# Fitting a minibinder to the helices of a DUF7344 domain

How does a small protein grip a surface that is both oily and charged? On this DUF7344 domain-containing protein, aromatic and aliphatic side chains lie close to acidic and basic ones. Covering nonpolar surface usually helps binding, but stripping water from a charge has a cost.

Target sequence: MSRPSFDDIFDLLSVERRRYAIHYLSKVPDGVATLDDLSEQVAAWETDTAVADVPDDFRRRVEASLHHTHLPRLADANVIDYDARSESVRYYGQPVLEEYAEHVAAMELPDQ

Starting minibinder: MSREEAKREMLEALREVMPEENEVAALLMVEYVLRTGDLEAVLRHLRRQGVEPPEAFEEVGRRYLAQ

Predicted starting complex, target first:
């Protein structure tokens, strides 16, 4: 995907969980993460809690939705590579998408 | 006109015609215009959703992009 339209960007970023996922991936070394680490941090942001305080039930629901819905959708849009077998995510950087996700996430997340 | 002034005014204009629960959508629209310059894409999007773009949104966007 070389030049996404506004409608494409809007569709991908209109979902909070996808915005948090992209934000996390843009901050990790080399854009590489596991589903577990991604789910943990995204769940913490969605509940406005520390990672240690996230309810297990909620974290598992976030993990399931990332695994079954959001990571496949991001992979279909060529934003990430997701290996469902190893549960590994690779984000290569999408400058336009990353800028929009970062700006919106900065408004939704605490400073830092 | 600074970018921050344009952002503030364009967001304020969108809040007049959009429900508050759509604040993320308004932010995406404003950021897209300011970063790409493609005001027409956002105006078309709003009209497709049945929202007439506020005059202030369009005016500020055009003014910022013209400088």
């Amino acid at each position: 995907m070389s030049r996404p339209s506004f409608d494409d960007i809007f569709d991908l970023l209109s979902v909070e969980r996808r915005r948090y996922a992209i934000h996390y991936l843009s901050k990790v070394p080399d854009g590489v993460a596991t589903l577990d680490d991604l789910s943990e941090q995204v769940a913490a942001w969605e509940t406005d809690t520390a990672v240690a305080d996230v309810p297990d039930d909620f974290r598992r629901r976030v993990e399931a939705s990332l695994h079954h819905t959001h990571l496949p959708r991001l992979a279909d849009a060529n934003v990430i590579d997701y290996d469902a077998r190893s549960e590994s995510v690779r984000y290569y950087g999408q400058p336009v998408l990353e800028e929009y996700a970062e700006h919106v996430a900065a408004m939704e997340l605490p400073d830092q | 006109m600074s970018r921050e002034e344009a952002k503030r005014e364009m967001l304020e204009a969108l809040r007049e015609v959009m429900p508050e629960e759509n604040e993320v959508a308004a932010l995406l629209m404003v950021e897209y215009v300011l970063r790409t310059g493609d005001l027409e894409a956002v105006l078309r999007h709003l009209r497709r959703q049945g929202v007439e773009p506020p005059e202030a949104f369009e005016e500020v966007g055009r003014r910022y992009l013209a400088q």

All structures and outcomes here come from computer predictions of the interface, not from measurements. Each round mutates the baseline, the best binder so far, and is compared with it.

## Tyr32Pro + Arg35Ala + His45Tyr

Q: What does Tyr32Pro + Arg35Ala + His45Tyr do, across binder helices 2 and 3?

A: It is computed to be unfavorable, and no reliable pose emerges. In the baseline, Tyr32 rests on target Phe6, Ile9 and Tyr100, Arg35 pairs with target Glu99, and His45 hydrogen-bonds to target Asp7. Proline may disrupt helix 2, though no mutation is tested alone.

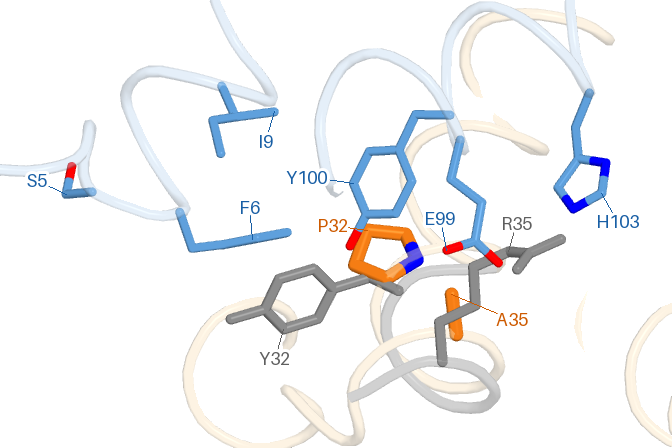
Tyr32Pro + Arg35Ala near target Phe6, Ile9, Glu99 and Tyr100, with old side chains gray, new ones orange and target residues blue. Throughout, dashed lines are the polar contacts of just the one model drawn; the text follows the consensus of the predictions, so the two can differ.

## Arg35His

Q: How does Arg35His fare in helix 2?

A: The prediction is essentially unchanged. His35 gives up the salt bridge to target Glu99 and settles against target Pro95 and Val96, suggesting that the bridge is replaceable. The baseline stays.

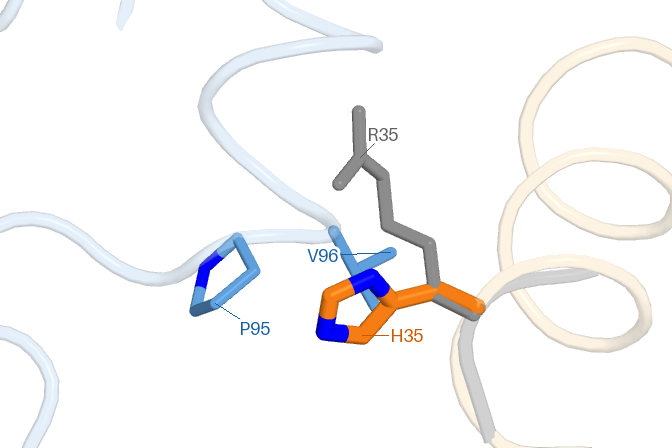
Arg35His by target Pro95 and Val96, with the old binder overlaid on the new pose.

## Arg35Thr + Thr36Leu + His45Asp

Q: What about Arg35Thr + Thr36Leu + His45Asp?

A: This comes out behind in the prediction, with no dependable pose. Thr36 only grazes target Tyr100 in the baseline, whereas His45 covers target Phe6 and Phe10. An aspartate there might repel target Asp7, but the cause is unresolved.

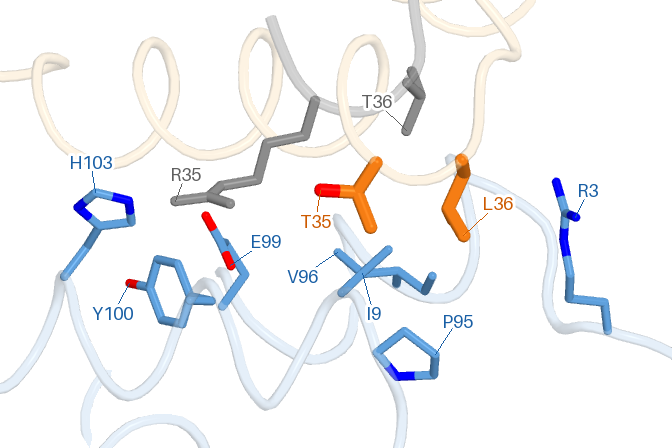
Arg35Thr + Thr36Leu near target Val96, Glu99 and Tyr100.

## Val24Gln + Glu31Thr + Arg35Leu

Q: What follows from Val24Gln + Glu31Thr + Arg35Leu, all in helix 2?

A: The design is computed to be about level, so the baseline stands. Position 24 moves from target Arg19 to Met107, and position 31 from target Tyr100 and His103 to Glu99. Leu35 lies on target Pro95, Val96 and Glu99, while binder Arg3 takes over the salt bridge, perhaps compensating.

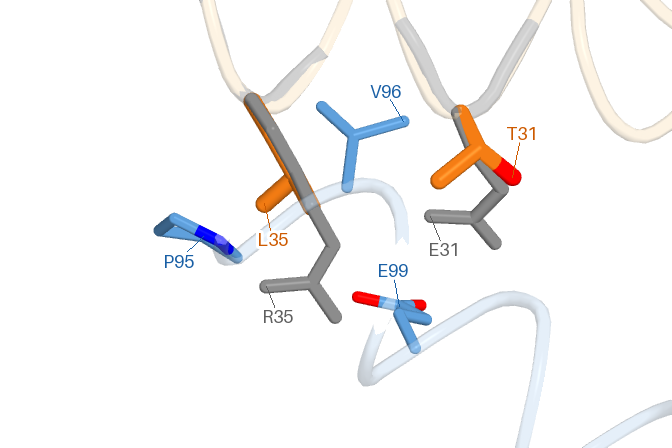
Glu31Thr + Arg35Leu by target Pro95, Val96 and Glu99, with the old binder overlaid on the new pose.

## Glu23Thr + Leu28Ile + Arg35Leu

Q: And Glu23Thr + Leu28Ile + Arg35Leu, along the same helix?

A: The prediction again calls it even, and nothing is kept. Thr23 loses a faint touch on target Met107, Ile28 meets target Phe10 and Leu13 as leucine does, and Leu35 stays against target Glu99 and Tyr100 without a salt bridge.

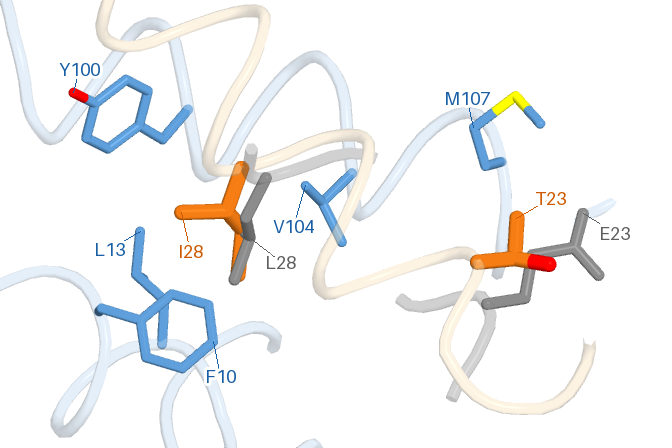
Glu23Thr + Leu28Ile near target Phe10, Leu13 and Met107.

## Arg3Phe + Tyr32Trp + Ala41Ser

Q: How does Arg3Phe + Tyr32Trp + Ala41Ser, one mutation per helix, compare?

A: It comes out ahead in the prediction and becomes the baseline. Trp32 retains target Phe6, Ile9 and Tyr100, and its larger ring adds Ser5. Ser41 sits more firmly on target Phe6, position 3 still has no steady partner, and binder His45 loses its hydrogen bond to target Asp7. Broader packing may explain the gain, though the credit cannot be divided.

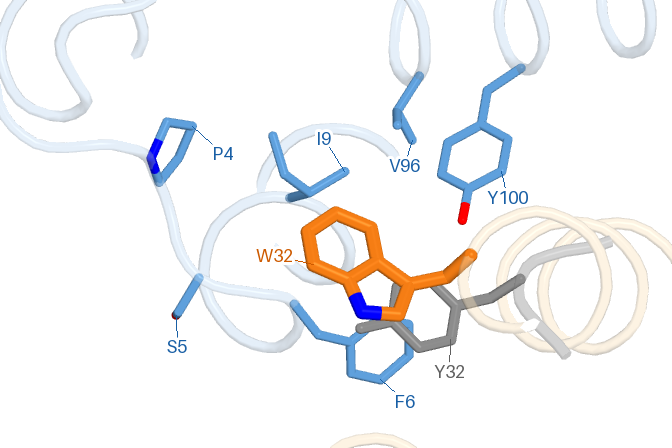
Tyr32Trp among target Ser5, Phe6, Ile9 and Tyr100.

## Ala25Leu

Q: What does Ala25Leu do in helix 2?

A: This mutation is computed to be favorable and is carried forward. Alanine reaches only target Phe10, while leucine also reaches Leu13 and Ser14, apparently filling spare room on a largely nonpolar patch. Binder Leu28 gains target Phe6 and Ile9, although Trp32 leaves target Tyr100.

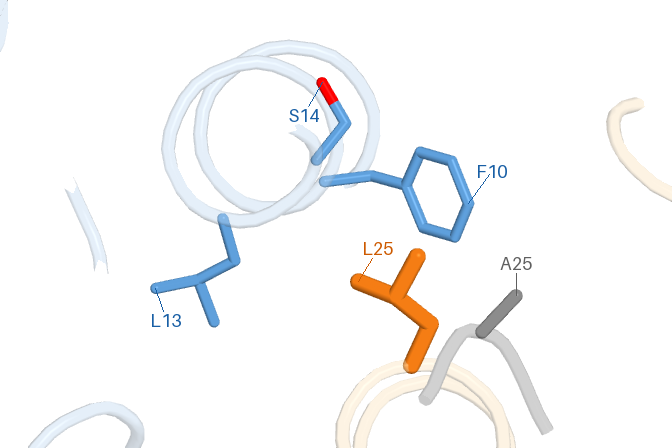
Ala25Leu against target Phe10, Leu13 and Ser14.

## Leu28Phe

Q: What happens with Leu28Phe, one helical turn along?

A: The computed outcome barely moves, and leucine stays. Both residues touch target Phe6, Ile9, Phe10 and Tyr100 and keep a backbone hydrogen bond with Tyr100. The ring adds target Leu13 and Val96, so extra contacts need not bring a gain.

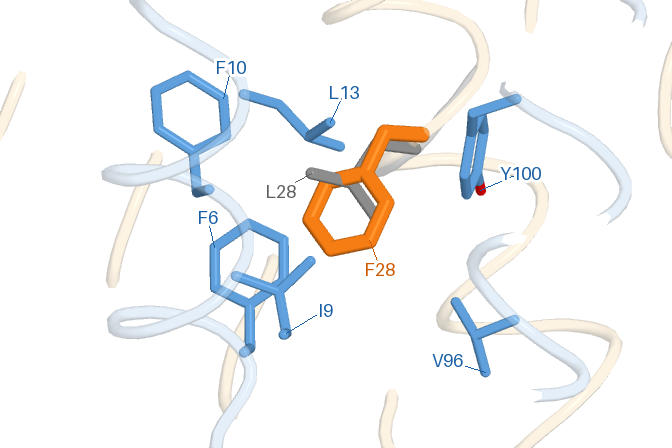
Leu28Phe among target Phe6, Ile9, Phe10, Leu13, Val96 and Tyr100.

## Leu28Tyr + Glu31Leu + Arg35Trp

Q: How does Leu28Tyr + Glu31Leu + Arg35Trp fare?

A: It ties in the prediction, leaving the baseline in place. Tyr28 packs like phenylalanine and hydrogen-bonds to the backbone of target Phe6. Leu31 removes a negative charge near target Glu99 and touches Tyr100, while Trp35 trades its salt bridge for packing on target Val96 and Glu99. Gains and losses may cancel.

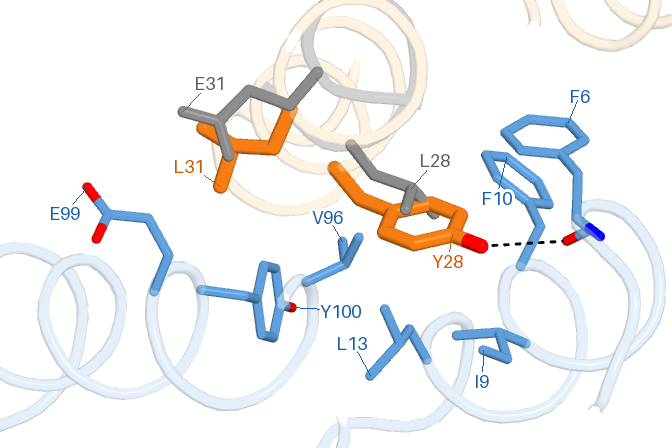
Leu28Tyr + Glu31Leu near target Phe6, Phe10, Glu99 and Tyr100.

## Leu25Gln + Leu27Glu + Arg35Ala

Q: What is the effect of Leu25Gln + Leu27Glu + Arg35Ala?

A: The set is computed to be strongly unfavorable. Gln25 keeps target Phe10 but loses Leu13 and Ser14, position 27 shifts from target His103 to Met107, and Ala35 cannot form a salt bridge. Binder Leu28 also loses target Phe6 and Ile9. Polar groups probably suit this oily surface poorly, though all three mutations remain suspects.

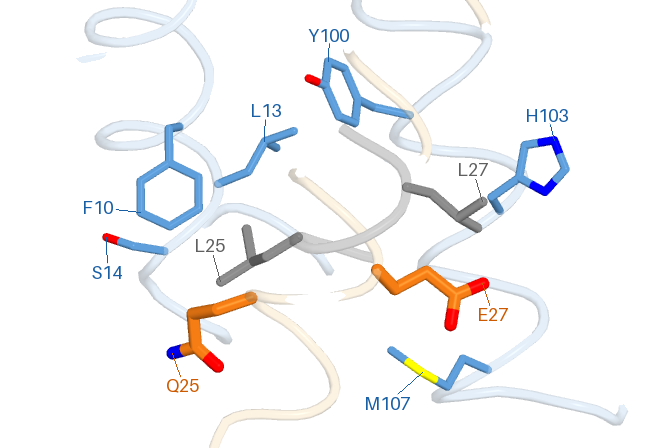
Leu25Gln + Leu27Glu near target Phe10, Leu13, His103 and Met107.

## Glu23Val + Glu31His + Trp32Val

Q: Where does Glu23Val + Glu31His + Trp32Val land?

A: Far behind in the prediction, without a trustworthy pose. In the baseline, Glu23 touches target Met107, Glu31 sits near target Glu99, and Trp32 covers target Ser5, Phe6 and Val96. Losing that large ring is a plausible cause, but is not isolated.

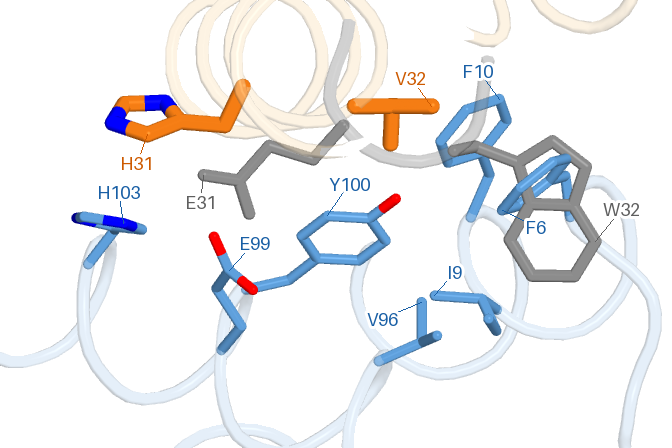
Glu31His + Trp32Val near target Phe6, Val96 and Glu99.

## Leu27Met + Leu28Phe + Glu31Ile

Q: What does Leu27Met + Leu28Phe + Glu31Ile bring to helix 2?

A: It comes out far ahead in the prediction, and all three join the baseline. Met27 extends from target His103 to Val104, and Phe28 adds target Leu13. Ile31 replaces the repulsion near target Glu99 with packing on Glu99 and His103. Helix 1 engages too: binder Phe3 meets target Glu99, and binder Lys7 hydrogen-bonds to target His103. Since Leu28Phe alone is neutral, the gain probably involves its companions.

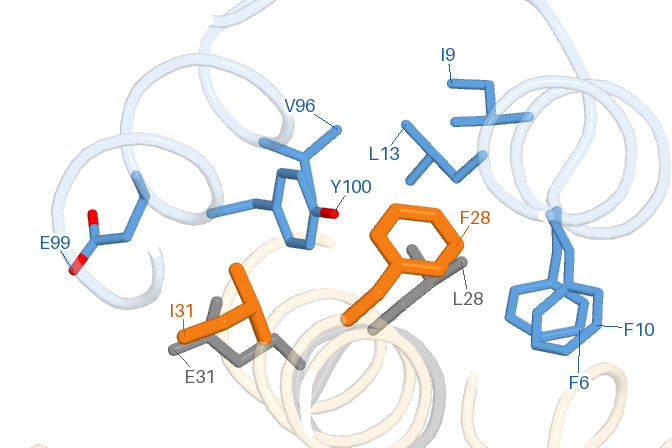
Leu28Phe + Glu31Ile near target Phe6, Leu13, Glu99 and Tyr100.

## Asn22Asp

Q: What about Asn22Asp, in the loop before helix 2?

A: It is computed to be roughly neutral and is not kept. Asn22 only brushes target Arg19, and Asp22 finds no steady partner despite that nearby opposite charge.

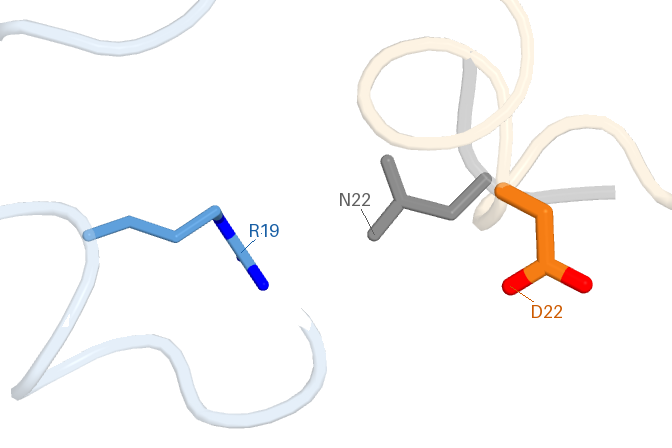
Asn22Asp near target Arg19.

## Ile31Glu

Q: What happens when Ile31Glu restores the original residue?

A: The design falls far behind in the prediction. Glu31 hydrogen-bonds to target His103 but again brings like charge close to target Glu99, and binder Phe3 and Lys7 lose their contacts with those residues. This isolates isoleucine's advantage here, plausibly from avoiding repulsion and letting helix 1 approach. Context seems to matter, since the earlier sets with Thr31 or Leu31 only tie.

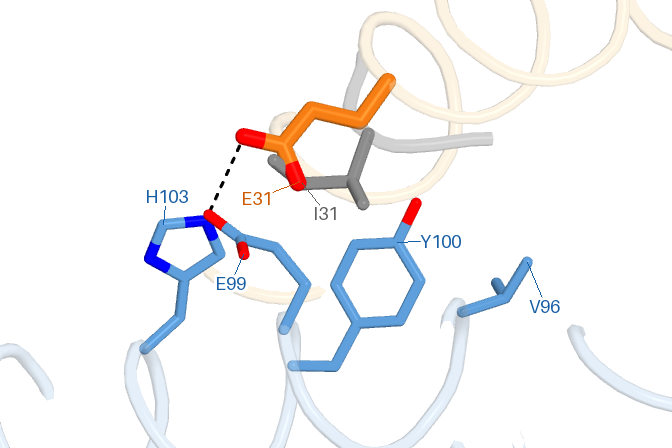
Ile31Glu among target Glu99, Tyr100 and His103.

## Phe3Lys + Met27Asp + Arg48Tyr

Q: How does Phe3Lys + Met27Asp + Arg48Tyr, spanning all three helices, compare?

A: It is computed to be very unfavorable. Lys3 forms a salt bridge with target Glu99, and Asp27 hydrogen-bonds to target His103 but loses Val104, as does binder Val24. Tyr48 forfeits the bridge to target Asp7. The new polar bonds apparently fail to repay these losses.

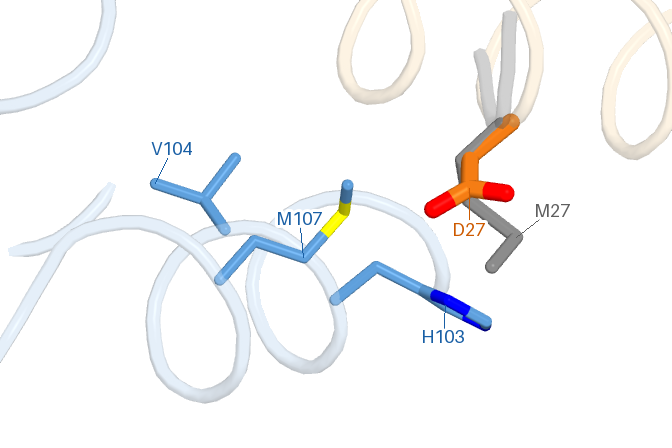
Met27Asp near target His103, Val104 and Met107.

## Arg48Asn

Q: What does Arg48Asn do in helix 3?

A: The prediction shows no real change, and arginine stays. Asn48 loses the salt bridge to target Asp7 and gains no partner. That bridge seems to contribute little, so its loss probably does not explain the previous round.

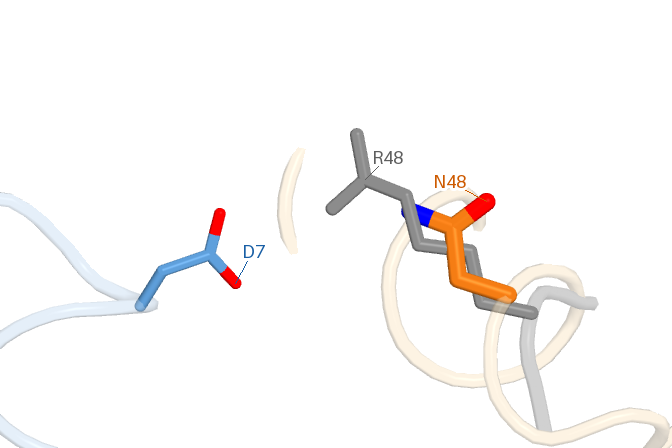
Arg48Asn near target Asp7.

## What the predictions favor

The best design carries Arg3Phe + Ala25Leu + Leu27Met + Leu28Phe + Glu31Ile + Tyr32Trp + Ala41Ser. It comes out far ahead of the start, with a confidently predicted interface.

Final sequence: MSFEEAKREMLEALREVMPEENEVLAMFMVIWVLRTGDLESVLRHLRRQGVEPPEAFEEVGRRYLAQ

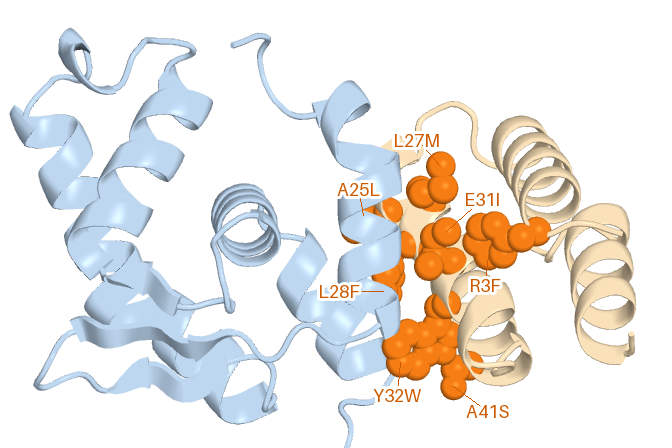
The final complex, with the target pale blue, the binder pale orange and side chains that differ from the start as orange spheres.

The predictions favor a broad nonpolar face on binder helix 2. Leucine at 25 covers target Phe10 and Leu13, a sizable hydrophobic residue at 28 fits among target Phe6, Ile9, Phe10 and Tyr100, and a large aromatic at 32 lies on target Phe6 and Ile9. Isoleucine at 31 suits target Glu99 and His103, with methionine at 27 reaching target Val104. Binder Val42 and His45 add cover over target Phe6, while the salt bridges from positions 35 and 48 appear dispensable.

The clearest thing to avoid is glutamate at 31 in this final setting. With less certainty, because they appear only in combinations, the predictions also disfavor a polar residue at 25, an acid at 27, proline or valine at 32, and replacing His45.